# Refining a Minibinder Against Phosphoglycerate Mutase

The target is a phosphoglycerate mutase from Actinomycetes, possibly a single domain of the protein. The site is built mostly from loops and presents several arginines, along with glycines, serines, prolines and a tyrosine. The binder is a 65-residue protein with three helices.

Target sequence: MRWLDVRRHSLTKKGAMRGRGSHLSADGIALARFIGSGVGPYERVVTSSSPRAVETAVAMGFAVDDTVEMPSGYVPGEIPRHAQWDWTEPYQQIADIIRKSRTVAAVAETHRAIWSDTVEGVTEDGSALLIGHGGAIELALVACSPDASHNTWGTPFAHCDGVRLGFTGGRFVSVEFHRAPQSHPRPN

Starting binder: MSNEVKDYIAQTIDRIINKSDPSDEELLEAAMKKYRELNPGTPDEEITDEVKDEMEEIIDMVDDS

A model of the two together, with the target as the first chain:
Amino acid sequence: MRWLDVRRHSLTKKGAMRGRGSHLSADGIALARFIGSGVGPYERVVTSSSPRAVETAVAMGFAVDDTVEMPSGYVPGEIPRHAQWDWTEPYQQIADIIRKSRTVAAVAETHRAIWSDTVEGVTEDGSALLIGHGGAIELALVACSPDASHNTWGTPFAHCDGVRLGFTGGRFVSVEFHRAPQSHPRPN
Amino acid sequence: MSNEVKDYIAQTIDRIINKSDPSDEELLEAAMKKYRELNPGTPDEEITDEVKDEMEEIIDMVDDS
Repeated sequence: MRWLDVRRHSLTKKGAMRGRGSHLSADGIALARFIGSGVGPYERVVTSSSPRAVETAVAMGFAVDDTVEMPSGYVPGEIPRHAQWDWTEPYQQIADIIRKSRTVAAVAETHRAIWSDTVEGVTEDGSALLIGHGGAIELALVACSPDASHNTWGTPFAHCDGVRLGFTGGRFVSVEFHRAPQSHPRPN
Repeated sequence: MSNEVKDYIAQTIDRIINKSDPSDEELLEAAMKKYRELNPGTPDEEITDEVKDEMEEIIDMVDDS
């Protein structure tokens, strides 16, 4: 069994405090640091190229081995932007959309391939970490687990929410959610 | 502004924020430029603070994804 941990990037700076680019806030760094203290080790760490994703891995305590381009989870006319989701059962809704839309299915397959490639880079019983984005993660997770009881998976990913997937025989065979706390410890 | 205009602005911001290192001012200017493109003939003084607040909400939404 190979293992893939996937996490949404942590909290970012807002408005005028943003500065240049998309970077973690002080609270975002503290949350990522807290989550990272309870996980690992990882043989491979992959993020999107976004500063907020790279910084999440580093704040968790891990060097980044590779960055990859990750398509948006937003699909115009079919999947709204992550913050606008109002679905009661978001993962079941995504599963239904994948079944009826070739466009969404193709985007989902692109993400599934990124996740598969990431975990195939580790040794047997090894673990990989992937830092991704809200919307894209949920789409990818459904694509990796097409036969799961998606209606039991609960809410979309909050910042630093994670999932652990088991991988064997060229496919994902298990899913376990590792949700971040509603409030994170502040550093002393 | 309409949901269609918001969506085109969000797509513009998404392309910029993930591939470059813009300031908040540069992101807002890109949003305003797209807004003017979609609403031709609108003078800058008619772009109200309410419209600019909506642009900042779009920027924050894209950044949070």

All structures and outcomes here are computed rather than measured, with each substitution's effect inferred from a predicted interface. Each design modifies the best sequence so far, called the incumbent, and is compared with it.

## 1. Positions 60 and 63

Carrying glutamate in place of Asp60 and tyrosine in place of Asp63, both in helix 3, the binder is predicted to bind like the starting incumbent. Glu60 keeps the salt bridge to target Arg18. Tyr63 gives up aspartate's polar contacts with target Thr12, Ser22 and Arg18, lying instead against Arg18, Gly21 and Ser22. The packing may offset the lost bonds. Neither substitution is kept.

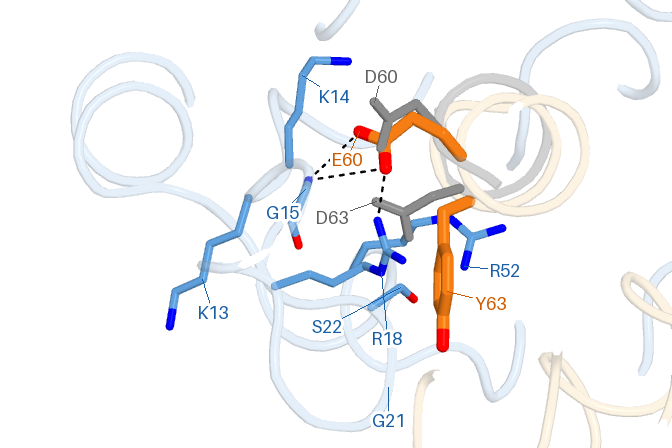
Glutamate in place of Asp60 and tyrosine in place of Asp63, with old side chains gray, new ones orange, and target residues including Gly15, Arg18 and Ser22 blue. Only one of the repeated predictions is pictured each time, with dashes for its possible hydrogen bonds; some don't hold up in repeat predictions, and the text doesn't count them.

## 2. Positions 21 and 63

The predicted outcome for leucine in place of Asp21 and glutamate in place of Asp63 is a loss against the incumbent, which stays. Asp21, in the binder's first loop, hydrogen-bonds to the backbone of target Gly21, something leucine's side chain cannot do. However, the new complex is not modelled reliably, so the cause remains open.

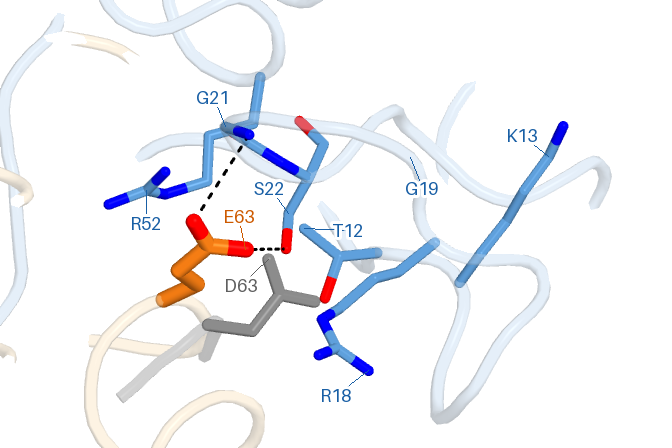
Glutamate in place of Asp63, with target Thr12, Arg18, Ser22 and Arg52.

## 3. Positions 7 and 27

When glutamate is introduced in place of Asp7 and methionine in place of Leu27, predicted binding holds steady. On helix 1, Glu7 retains a hydrogen bond to target Tyr74 and adds a salt bridge to Arg81. On helix 2, Met27 settles against target Arg18, which loses its salt bridge to binder Asp63. These changes may cancel, and the incumbent stands.

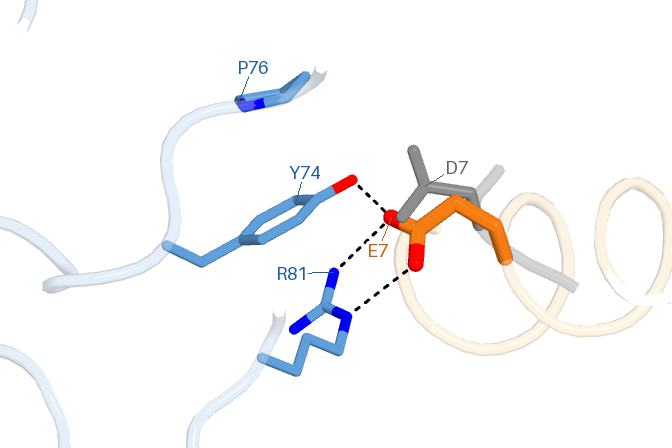
Glutamate in place of Asp7, with target Tyr74, Pro76 and Arg81.

## 4. Positions 22 and 26

The binder with methionine in place of Pro22 and glutamine in place of Glu26 is expected to bind about as avidly as the incumbent. Loop position 22 bonds to target Gly21 backbone to backbone, a contact that survives the change of side chain. On helix 2, Gln26 replaces the salt bridge to target Arg20 with a hydrogen bond, apparently an adequate exchange. Neither substitution is retained.

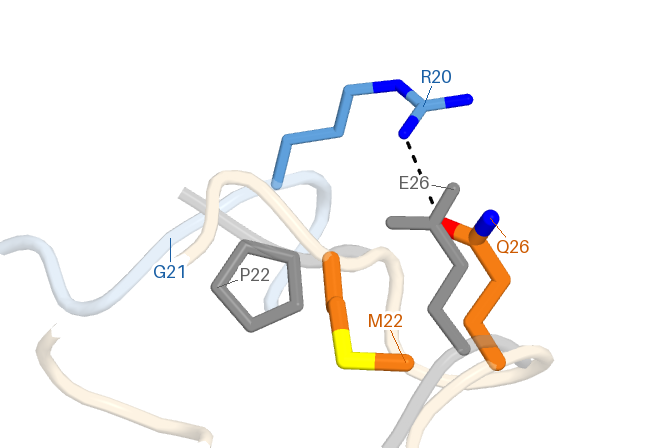
Methionine in place of Pro22 and glutamine in place of Glu26, with target Arg20 and Gly21.

## 5. Positions 11 and 60

With tyrosine in place of Gln11 and glutamate in place of Asp60, the binder is predicted to hold the target more tightly than the incumbent does. Gln11 rests against target Tyr74, whereas Tyr11 meets Ser72 and Pro76, and binder Tyr8 now reaches that proline too. Glu60 keeps the salt bridge to target Arg18 but leaves Lys14. Aromatic rings pack well against proline, a plausible source of the gain, although neither substitution is tested alone. Both enter the new incumbent.

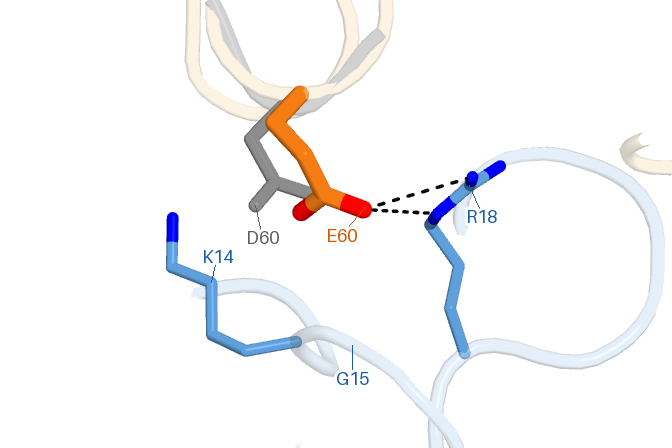
Glutamate in place of Asp60, with target Lys14, Gly15 and Arg18.

## 6. Positions 21 and 60

Carrying glutamine in place of Asp21 and histidine in place of Glu60, the binder is predicted to match the incumbent. Gln21 preserves hydrogen bonds to target Arg20 and His23. His60 only grazes target Lys14 and loses the salt bridge to Arg18, but binder Asp63 takes up that pairing, perhaps compensating. The incumbent is unchanged.

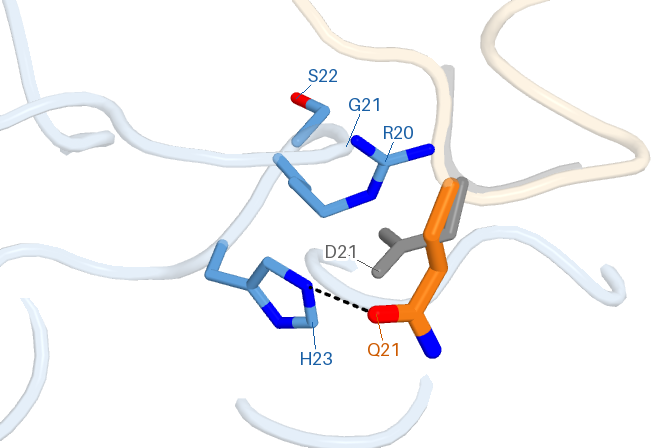
Glutamine in place of Asp21, with target Arg20, Gly21, Ser22 and His23.

## 7. Positions 17 and 63

The computed outcome for glutamate in place of Ile17 and glutamine in place of Asp63 is a wash. On helix 1, Glu17 exchanges packing against target Gly21 and Ser22 for a salt bridge to Arg52, which loses its hydrogen bond to binder Asn18. Gln63 hydrogen-bonds to target Arg18 instead of Thr12 and Ser22. The contacts seem merely redistributed, and neither substitution advances.

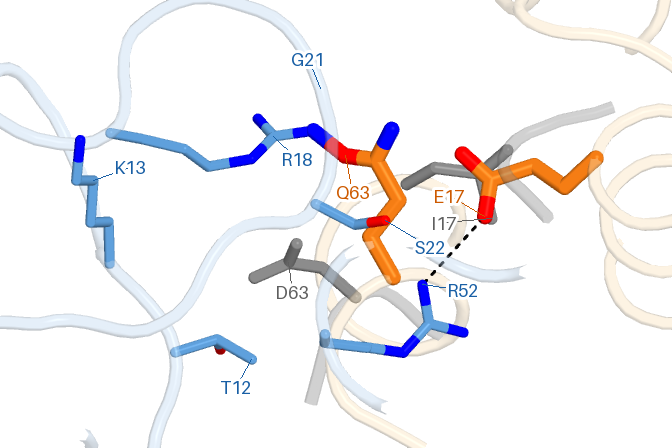
Glutamate in place of Ile17 and glutamine in place of Asp63, with target Arg18, Ser22 and Arg52.

## 8. Positions 7 and 18

When the incumbent receives threonine in place of Asp7 and glutamine in place of Asn18, predicted binding declines. In the incumbent, Asp7 pairs with target Arg81, while Asn18 hydrogen-bonds to target Ser50 and Arg52. Removing the charge or lengthening the amide could disturb these helix 1 contacts, but the modelled arrangement is too uncertain to tell. Both substitutions are dropped.

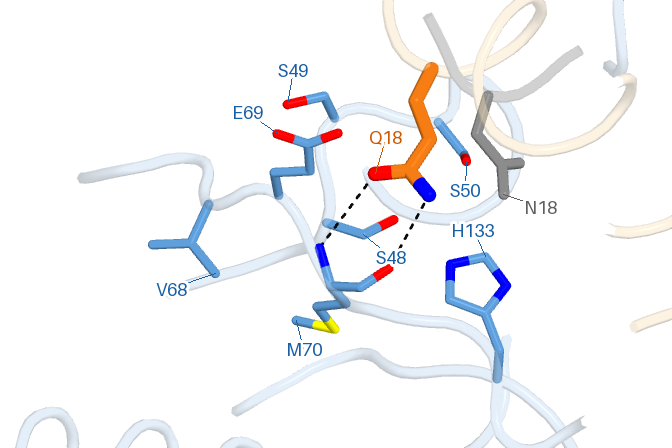
Glutamine in place of Asn18, with target Ser49, Ser50, Glu69 and Met70.

## 9. Position 10

The binder with arginine in place of Ala10 is expected to bind less avidly than the incumbent. This helix 1 alanine sits against target Tyr74 and Arg81, where a long, positive side chain could cause crowding or repulsion. No dependable structure emerges to confirm either explanation. Alanine stays.

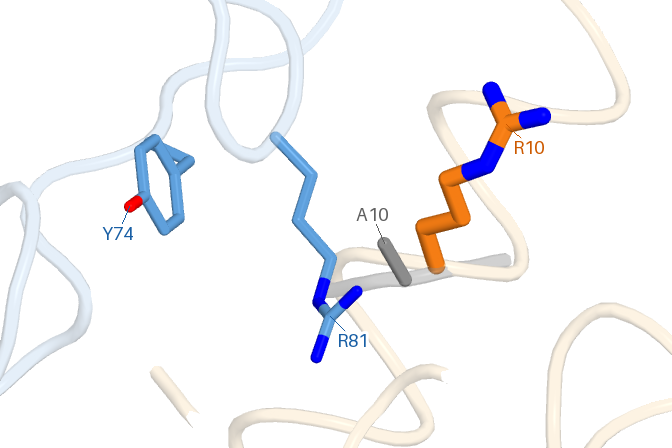
Arginine in place of Ala10, with target Tyr74 and Arg81.

## 10. Positions 17 and 61

With glutamate in place of both Ile17 and Met61, the binder is predicted to grip the target more tightly than the incumbent does. Met61, on helix 3, simply leans on target Arg81. Glu61 forms a salt bridge with it, contacts Ala83 and hydrogen-bonds to Gln84. Glu17 only brushes target Arg18 and Arg52 in this model. The contacts suggest that an acid suits position 61, though the paired change prevents assigning credit. This design becomes the incumbent.

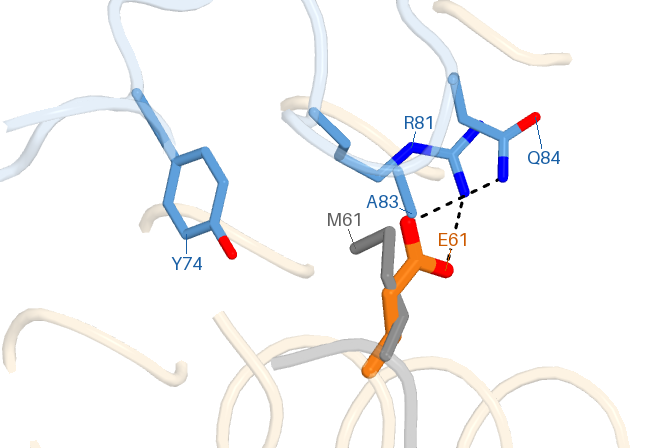
Glutamate in place of Met61, with target Arg81, Ala83 and Gln84.

## 11. Position 63

Carrying arginine in place of Asp63, the binder is predicted to bind better than the incumbent. The substitution sacrifices a salt bridge to target Arg18 and puts like charges close together. In return, Arg63 lies along that arginine and hydrogen-bonds to the backbone of target Ala16, Gly19 and Gly21. Its reach and its hydrogen-donating guanidinium group probably suit the loop's carbonyls well enough to outweigh the repulsion. Tyrosine and glutamine make no such bonds in their models. Arg63 is carried forward.

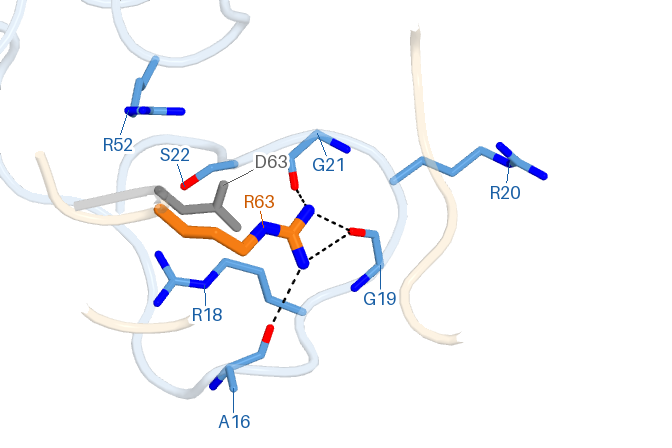
Arginine in place of Asp63, with target Ala16, Arg18, Gly19 and Gly21.

## 12. Positions 14 and 22

The predicted outcome for asparagine in place of Asp14 and valine in place of Pro22 is a loss relative to the incumbent. On helix 1, Asn14 keeps the hydrogen bond to target Ser72 but loses contact with Tyr74. Val22 gains a backbone bond to target Gly21, while binder Asp24 loses contacts with target Met17 and Arg18. These mixed changes do not clearly explain the result. The incumbent remains.

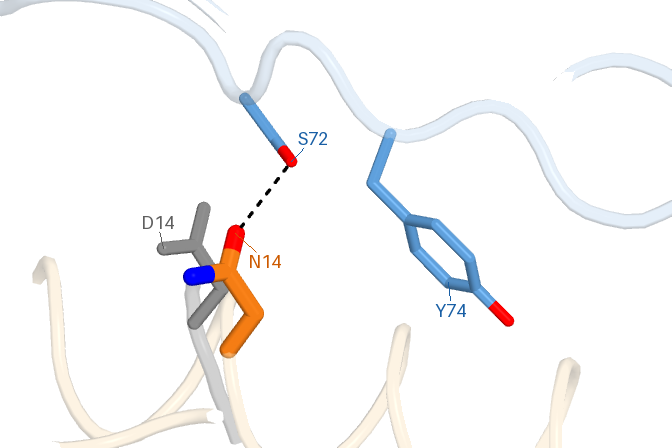
Asparagine in place of Asp14, with target Ser72 and Tyr74.

## 13. Positions 61 and 63

When isoleucine is introduced in place of both Glu61 and Arg63, predicted binding declines sharply. Ile61 loses the polar links to target Arg81 and Gln84 and scarcely reaches the surface. Ile63 still contacts target Arg18 and Ser22, but its hydrocarbon side chain cannot hydrogen-bond to the loop. Losing both polar networks probably explains the drop, in unknown proportions. Both substitutions are discarded.

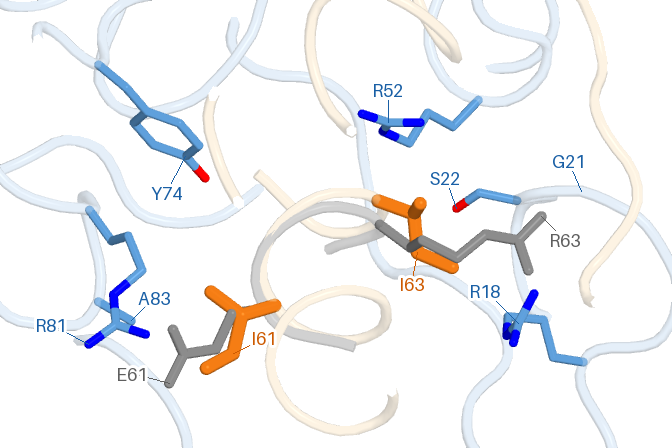
Isoleucine in place of Glu61 and Arg63, with target Arg18, Ser22, Tyr74 and Arg81.

## 14. Position 7

The binder with leucine in place of Asp7 is expected to bind far less avidly than the incumbent. Leu7 keeps contact with target Pro80 and adds Pro76, but forfeits the salt bridge to Arg81. Charge appears to matter more than packing here, consistent with glutamate being tolerated in design 3 and threonine accompanying a loss in design 8. Aspartate stays.

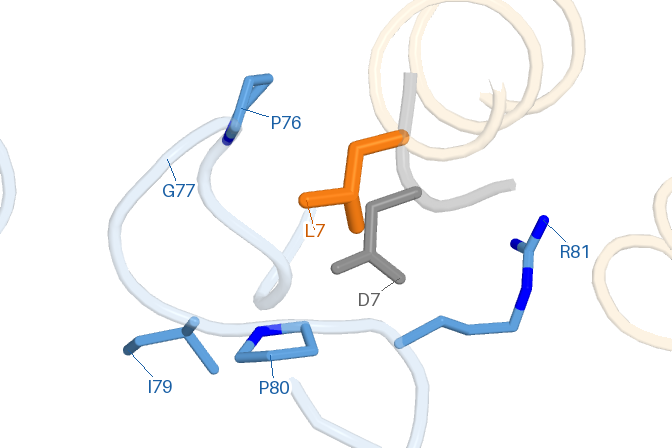
Leucine in place of Asp7, with target Pro76, Pro80 and Arg81.

## 15. Positions 8 and 10

With phenylalanine in place of Tyr8 and isoleucine in place of Ala10, the binder is predicted to hold the target far more loosely than the incumbent does. Tyr8 rests on target Pro76, whereas Phe8 finds no consistent partner. Ile10 contacts target Tyr74 as well as Arg81, and binder Asp7 loses its salt bridge to that arginine. Bulk at position 10 may be disruptive, as design 9 also suggests, but the missing hydroxyl could contribute. Neither substitution is kept.

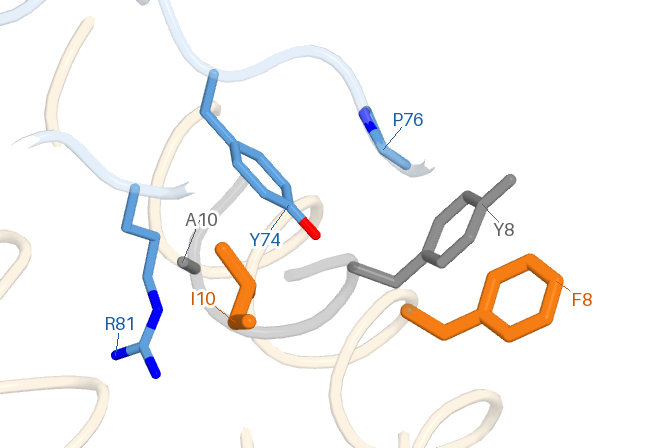
Phenylalanine in place of Tyr8 and isoleucine in place of Ala10, with target Tyr74, Pro76 and Arg81.

## What the target wants from a binder

Design 11 is the best overall, combining Tyr11, Glu17, Glu60, Glu61 and Arg63. Its interface is modelled with confidence, and its predicted binding is far better than that of the starting binder.

Final binder: MSNEVKDYIAYTIDRIENKSDPSDEELLEAAMKKYRELNPGTPDEEITDEVKDEMEEIIEEVRDS

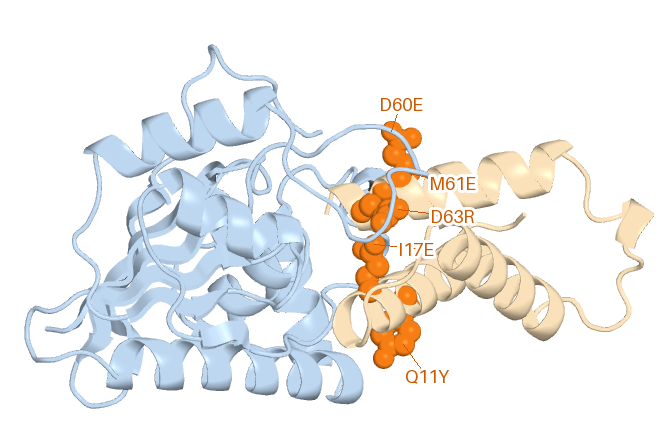
The final complex, with the target pale blue, the binder pale orange and side chains that differ from the start as orange spheres.

The predictions favor acids at binder positions 7 and 61, both paired with target Arg81, and a small residue at nearby position 10. They also favor a helix 1 face bearing Tyr8, Tyr11 and Asp14 against the target segment from Ser72 to Pro76, although these residues are tested only in paired substitutions. At binder position 63 they favor arginine, which reaches the backbone of the target's glycine-rich loop.

In the final model, binder Glu17 and Glu26 add salt bridges to target Arg52 and Arg20, respectively. Binder Asp21 holds the glycine-rich loop, and the unvaried Asp64 and Ser65 bond through their backbones to target Arg8 and its neighbors.

The predictions disfavor bulk at position 10 and hydrophobic replacements for the polar anchors, most clearly Asp7. They favor matching each side chain to its immediate partners, backbone included, since even this arginine-rich site can reward a well-placed arginine.